# Mutating a nanobody against glutaredoxin

The surface this nanobody covers on bacterial glutaredoxin combines helices and loops. Hydrophobic side chains sit alongside exposed backbone, with a few charged residues nearby.

Target sequence: MNAKVIVYSTPSCPWCKRAKDYFKTNGIPFKDFDVSKDKAKAEEMVKKSGQMGVPVITIGSQVIVGFDKSKIDNLLGIH

Starting nanobody: EVQLLESGGGEVQPGGSLRLSCAASGFTISKRSVSWYRQAPGKQREWVSTIRSDGRTFYAESVKGRFTISRDNAKNTLYLQMSSLRAEDTAVYYCARPQKSDEFFHFGEELVWGQGTLVTVKP

A model of the two together, with the target as the first chain:
Amino acid sequence: MNAKVIVYSTPSCPWCKRAKDYFKTNGIPFKDFDVSKDKAKAEEMVKKSGQMGVPVITIGSQVIVGFDKSKIDNLLGIH
Amino acid sequence: EVQLLESGGGEVQPGGSLRLSCAASGFTISKRSVSWYRQAPGKQREWVSTIRSDGRTFYAESVKGRFTISRDNAKNTLYLQMSSLRAEDTAVYYCARPQKSDEFFHFGEELVWGQGTLVTVKP
């Protein structure tokens, strides 16, 4: 589990909370950016993902829109 | 009842300009994050641009520098000024807003959509 995990989220986003809880429960370190408060990170999220929706999760170079548990598990080697 | 009604579409030559309008009713356009999307024939609907309630604007990379999103709060109307139009900009253009979201679309959330207005850029 050496890949860097970044979550772009807002406080009111239910799937953002679910994604962060999943990482916490599985002991996966991650950086969380609140794009409702951090305008530079909001622009970064849009540039990486091509869209305005949250969550956006990056694992290394992979960009995942929404909480795609199967893809996340595969990228992180979670069984 | 929330409604969005697009207008201003038409035919234009490459390099040309158009301004699209989206008349909003049932909500105050300046109090919400509102967006433009487009759907080319045979393609999935894609995000184009957003203006947030605080006035900040965001653009897809494919339209940055050519399109400008704006609003007229007195008319409760959203605009998309399109310039330097290309054949790949041909699409039905829709305005939209999130149903319940704050300033960002929550993945899996339904949007409120207009009927769309067709833009055709002739080769």
């Amino acid at each position: 589990m050496n890949a860097k995990v970044i979550v772009y989220s807002t406080p009111s986003c239910p799937w953002c909370k679910r994604a962060k809880d999943y990482f916490k429960t599985n002991g996966i370190p991650f950086k969380d950016f609140d794009v409702s408060k951090d305008k530079a990170k909001a622009e970064e999220m849009v540039k990486k993902s091509g869209q305005m929706g949250v969550p956006v999760i990056t694992i290394g170079s992979q960009v995942i829109v929404g909480f795609d548990k199967s893809k996340i598990d595969n990228l992180l080697g979670i069984h | 009842e929330v409604q969005l009604l697009e207008s201003g579409g038409g035919e234009v030559q490459p390099g040309g300009s158009l301004r699209l309008s989206c008349a909003a009713s049932g909500f105050t356009i300046s109090k919400r994050s509102v967006s433009w999307y487009r759907q080319a024939p045979g393609k999935q609907r894609e995000w184009v641009s957003t203006i947030r309630s605080d006035g900040r604007t965001f653009y897809a990379e494919s339209v940055k520098g050519r399109f400008t999103i704006s609003r007229d709060n007195a008319k409760n109307t959203l605009y998309l000024q399109m310039s330097s139009l290309r054949a790949e900009d041909t699409a039905v253009y829709y305005c939209a807003r999130p149903q319940k979201s704050d300033e960002f679309f929550h993945f899996g959330e339904e949007l409120v959509w207009g009927q769309g207005t067709l833009v055709t850029v002739k080769p």

Numbering is sequential along each chain and follows no antibody scheme. All structures and effects here are computed, and none has been confirmed by experiment. Each mutant is made from the running best and compared with it.

## F107->Q

Problem: What happens when glutamine replaces an aromatic residue in CDR3?

Solution: F107->Q is predicted to be beneficial and becomes the running best. The starting nanobody cannot be placed reliably, so there are no earlier contacts to compare. Q107 rests against target W15 and G66, pairs backbones with V54 and hydrogen-bonds to the backbone of F67. Its amide plausibly suits exposed backbone better than a nonpolar ring does.

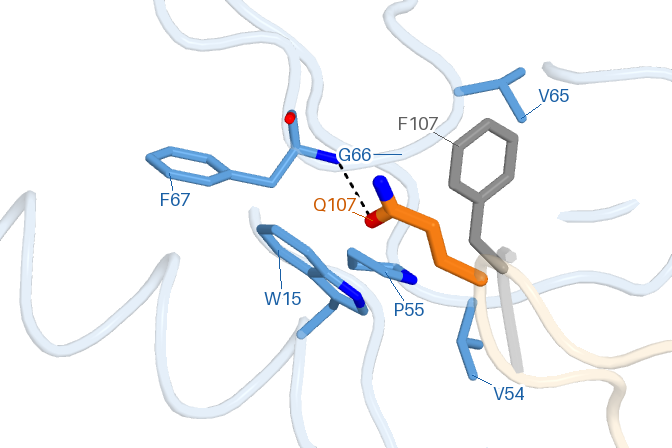
F107->Q near target W15, V54, G66 and F67, with the old side chain gray, the new one orange and target residues blue. Each close-up shows one of several predicted models, with close polar atoms joined by dashes; the text counts only contacts that most of the models share.

## H106->L

Problem: How does leucine compare with histidine at the neighboring CDR3 position?

Solution: H106->L is predicted to be neutral and is not kept. The pose shifts: H106 touches target S12 and C13, whereas L106 meets Q51, G53, V54 and V65 and bonds to V54 through its backbone. Binder E103 and R56 gain hydrogen bonds, but F104 loses target T10, V35 and A42. The gains and losses may cancel.

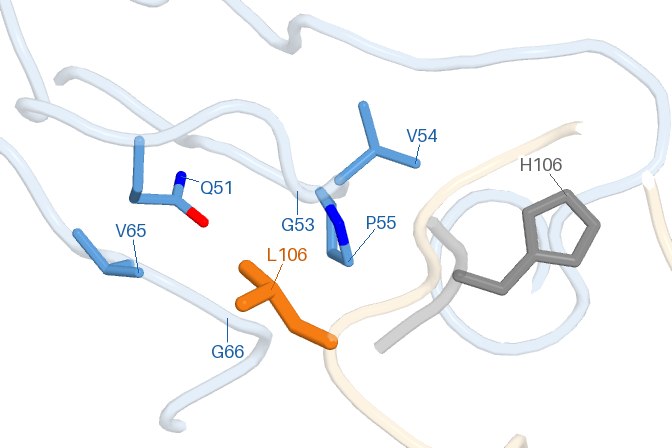
H106->L near target Q51, G53, V54 and V65, with the old binder laid onto the new pose.

## F105->Y

Problem: What does a hydroxyl on this CDR3 ring do?

Solution: The predicted effect of F105->Y is neutral, so the running best stands. Backbone hydrogen bonds to target M52 and V54 persist. Position 105 stops packing against M52 while binder R52 starts, perhaps an even trade.

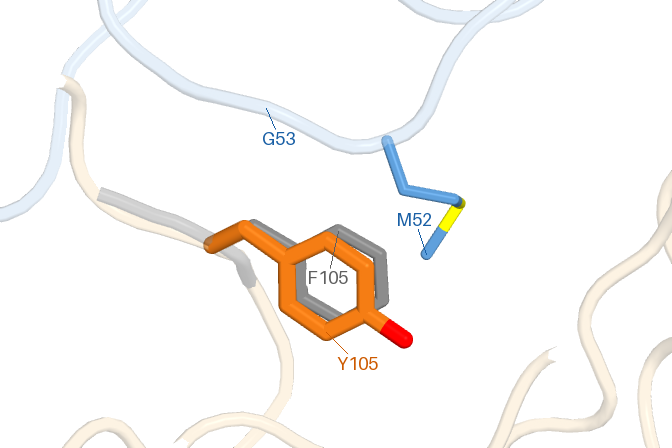
F105->Y beside target M52 and G53.

## F105->L

Problem: What if the same ring gives way to leucine?

Solution: F105->L is predicted to be strongly beneficial and is carried forward. Leucine keeps the backbone bonds to target M52 and V54 but loses the ring's packing against M52. The contacts do not explain so large a gain, though a compact aliphatic side chain may help the loop settle.

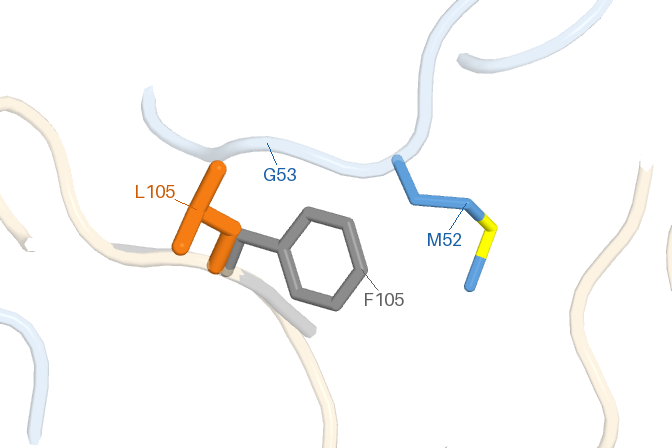
F105->L beside target M52 and G53.

## F104->Y

Problem: How does tyrosine fare one position earlier in CDR3?

Solution: F104->Y comes out neutral in the prediction and is set aside. F104 nestles among target T10, V35, A42, M45, M52 and V54. Tyrosine loses A42 but hydrogen-bonds to the backbone of V35, while binder Q107 adds packing against target F67. The shared aromatic ring probably does most of the work.

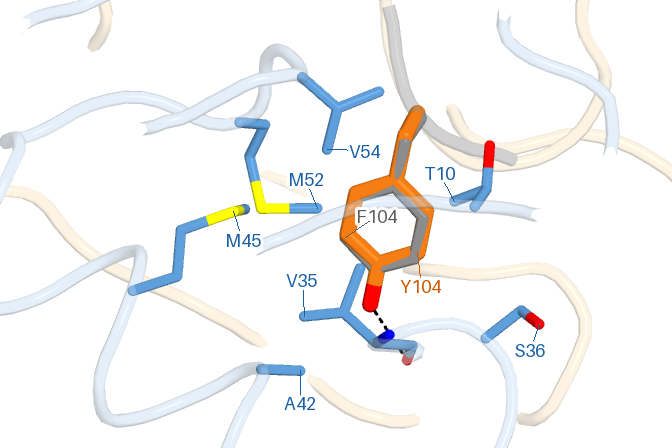
F104->Y among target T10, V35, A42, M45, M52 and V54.

## L105->S

Problem: What follows from making position 105 small and polar?

Solution: L105->S is predicted to be deleterious, so leucine stays. Serine retains the backbone bond to target V54 but loses the one to M52. This suggests that the side chain influences how well the loop's backbone lines up.

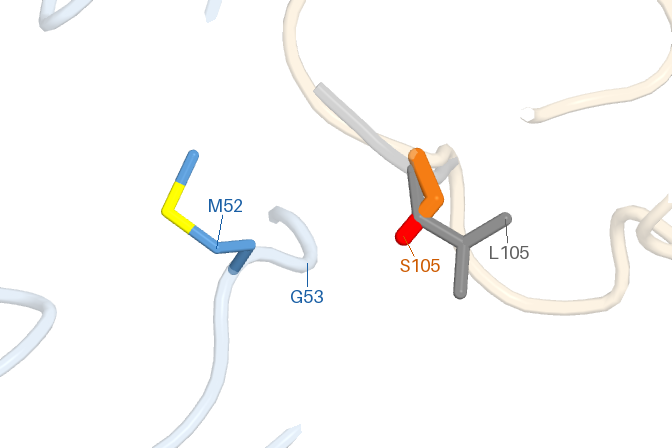
L105->S next to target M52 and G53.

## T50->V

Problem: What comes of swapping a hydroxyl for a methyl in CDR2?

Solution: The prediction for T50->V is deleterious, and threonine remains. Either residue touches target M52, and binder F104 even gains contact with target S36, so the contacts leave the decline unexplained. The hydroxyl might support the nanobody's own structure.

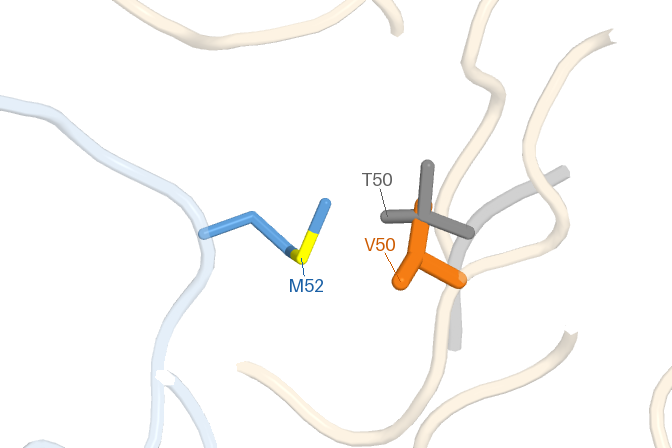
T50->V beside target M52.

## H106->L

Problem: How does leucine at 106 behave with L105 now next door?

Solution: H106->L is again predicted to be neutral, leaving histidine in place. This time leucine stays against target C13 and gives up S12, while binder R52 picks up target M52. Histidine's polar ring appears dispensable.

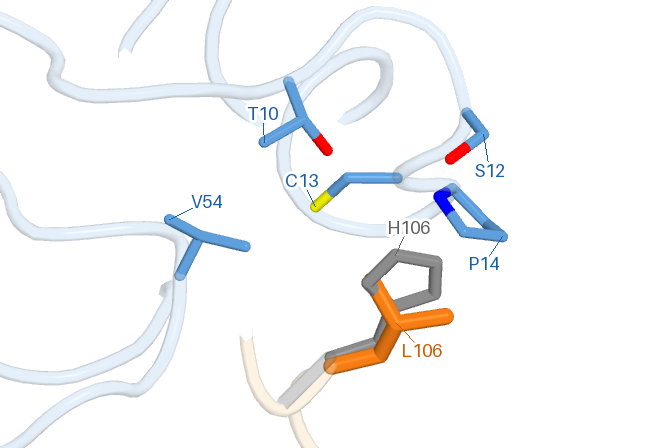
H106->L near target S12, C13 and P14.

## L105->W

Problem: What does the largest side chain do at position 105?

Solution: L105->W is predicted to be strongly deleterious and is dropped. Tryptophan preserves the backbone bonds to target M52 and V54 and adds contact with G53, so no lost contact accounts for this. Since phenylalanine also trails leucine, aromatic bulk may be awkward here.

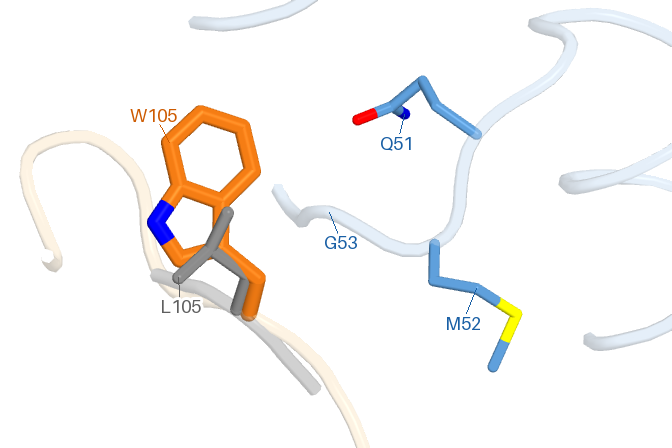
L105->W alongside target Q51, M52 and G53.

## Q107->P

Problem: How does CDR3 respond to proline at 107?

Solution: A strongly deleterious effect is predicted for Q107->P, so glutamine stays. Proline touches target W15 and P55 but loses G66 and the hydrogen bonds to V54 and F67. It has neither a backbone NH nor a side-chain amide to donate, which likely explains the cost.

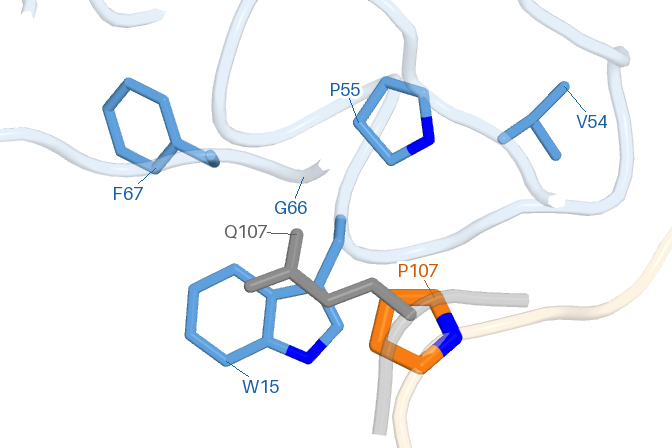
Q107->P among target W15, V54, P55, G66 and F67.

## R52->L

Problem: What happens when a charged CDR2 residue turns hydrophobic?

Solution: R52->L, predicted to be beneficial, joins the running best. Arginine only grazes target V35 and S36, and leucine only brushes target M52, so direct contacts explain little. Removing a long, positive side chain near target K39 may help.

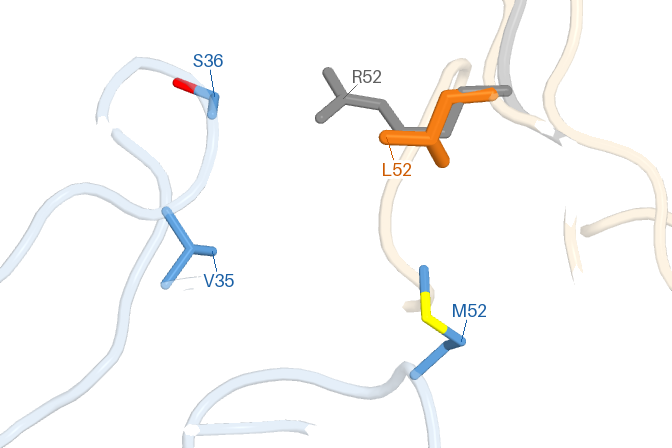
Binder R52->L near target V35, S36 and M52.

## Q107->P

Problem: What does proline at 107 do once the binder carries L52?

Solution: Once more Q107->P is predicted to be strongly deleterious, and it is discarded. The hydrogen bonds to target V54 and F67 disappear again. Binder H106 also loses target S12 and P14, and binder F58 loses target V46. A new contact between framework E61 and target K47 apparently cannot compensate.

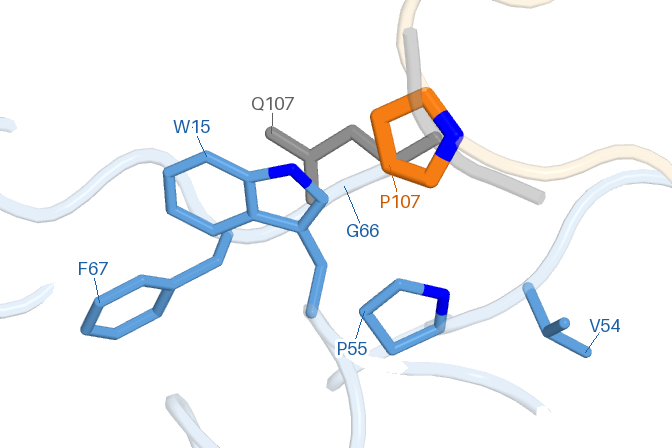
Q107->P with target W15, V54, P55, G66 and F67.

## F104->W

Problem: How does a larger ring fare at CDR3 position 104?

Solution: F104->W is predicted to be neutral, and phenylalanine is retained. Tryptophan holds on to target T10, V35, A42, M45 and M52 while exchanging V54 for V46. This largely hydrophobic patch seems to accept all the tested aromatics about equally.

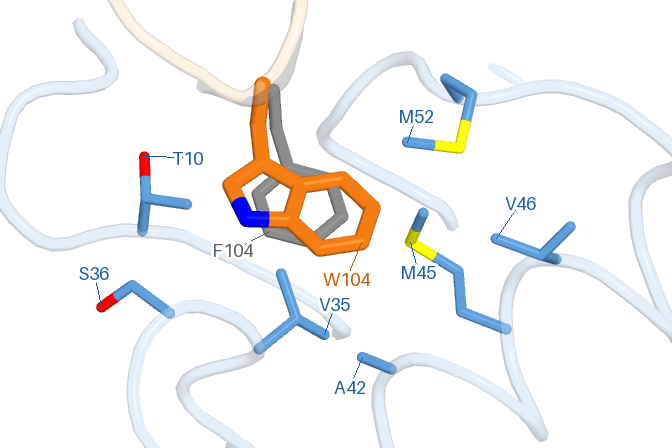
F104->W among target T10, V35, A42, M45, V46 and M52.

## Q107->H

Problem: How does another polar residue compare with glutamine at 107?

Solution: Q107->H is deleterious in the prediction and is not adopted. Histidine keeps the backbone bond to target V54 and the contact with G66, and adds V65, but loses W15 and the bond to F67. The surviving backbone pairing may be why it costs less than proline.

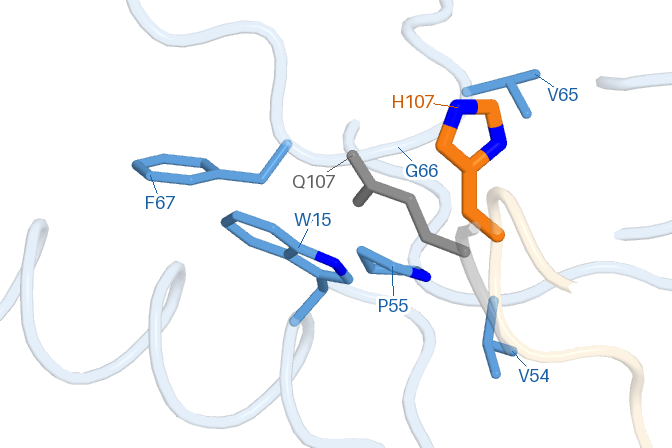
Q107->H near target W15, V54, V65, G66 and F67.

## R56->F

Problem: What if a CDR2 arginine becomes aromatic?

Solution: R56->F is predicted to be beneficial and is kept. Arginine hydrogen-bonds to the backbone of target S36 and leans on K39. Phenylalanine gives up that bond and lies against K39 and E43 on the helix. Target K39 also gains a salt bridge with binder D54 and contact with L52, while binder E61 reaches target K47. Ring packing and reduced positive charge could both contribute.

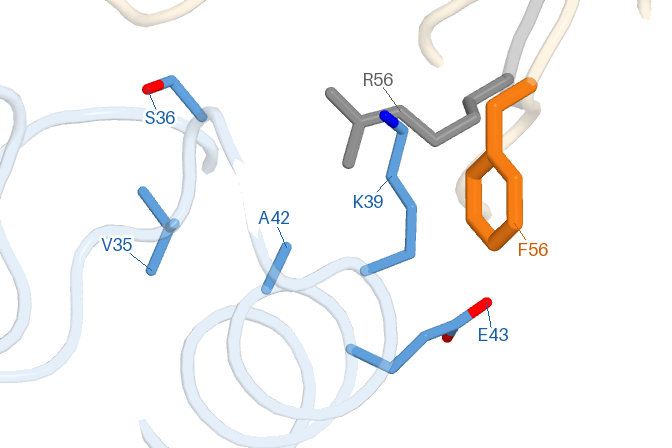
R56->F near target S36, K39 and E43.

## F58->I

Problem: What does a branched side chain do in place of this CDR2 ring?

Solution: With F58->I the predicted effect is neutral, and the running best is unchanged. Isoleucine keeps target V46 and M52 but no longer reaches A42 or E43, suggesting that the retained hydrophobic contacts matter more.

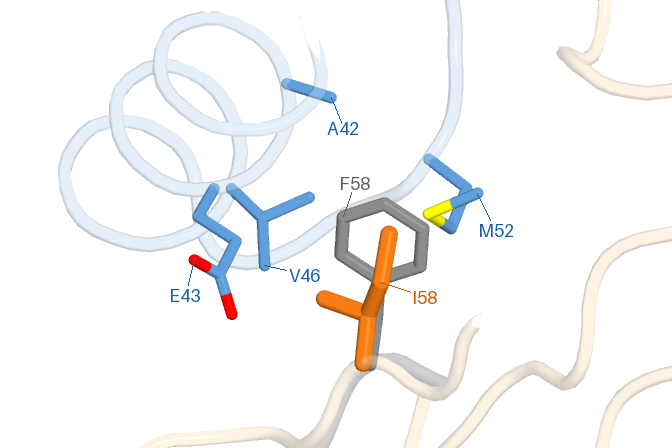
F58->I beside target A42, E43, V46 and M52.

## R52->L/R56->F/F105->L/Q107 in the complex

The overall best design carries R52->L/R56->F/F105->L/F107->Q. Together these mutations are predicted to be strongly beneficial relative to the start, and the interface is modelled with confidence.

Final nanobody: EVQLLESGGGEVQPGGSLRLSCAASGFTISKRSVSWYRQAPGKQREWVSTILSDGFTFYAESVKGRFTISRDNAKNTLYLQMSSLRAEDTAVYYCARPQKSDEFLHQGEELVWGQGTLVTVKP

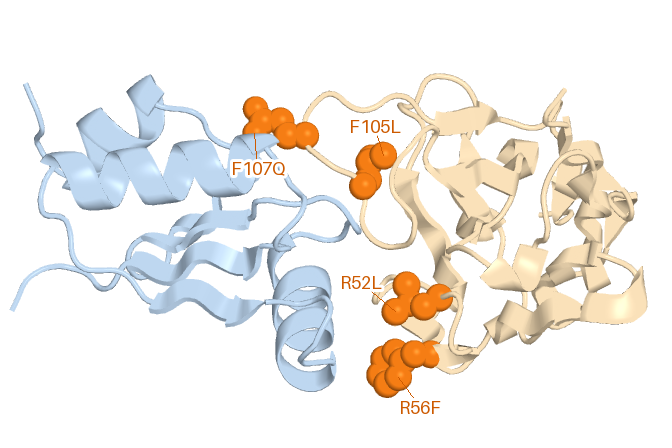
The final complex, with the target pale blue, the binder pale orange and side chains that differ from the start as orange spheres.

## What this target wants

The predictions favor a CDR3 that pairs its backbone with target M52 and V54. Binder position 107 does best with glutamine, which also reaches target W15 and the F67 backbone, and position 105 does best with leucine. Any of the tested aromatics at 104 fills the hydrophobic patch around target V35 and M45, while 106 accepts histidine or leucine.

In CDR2, the models prefer leucine at 52 and phenylalanine at 56 to arginine, with D54 pairing with target K39. Phenylalanine or isoleucine at 58 covers target V46 and M52, which framework W47 also touches.

The predictions argue against proline at 107 and tryptophan at 105 above all. They also disfavor histidine or phenylalanine at 107, serine or other aromatics at 105, and valine in place of binder T50.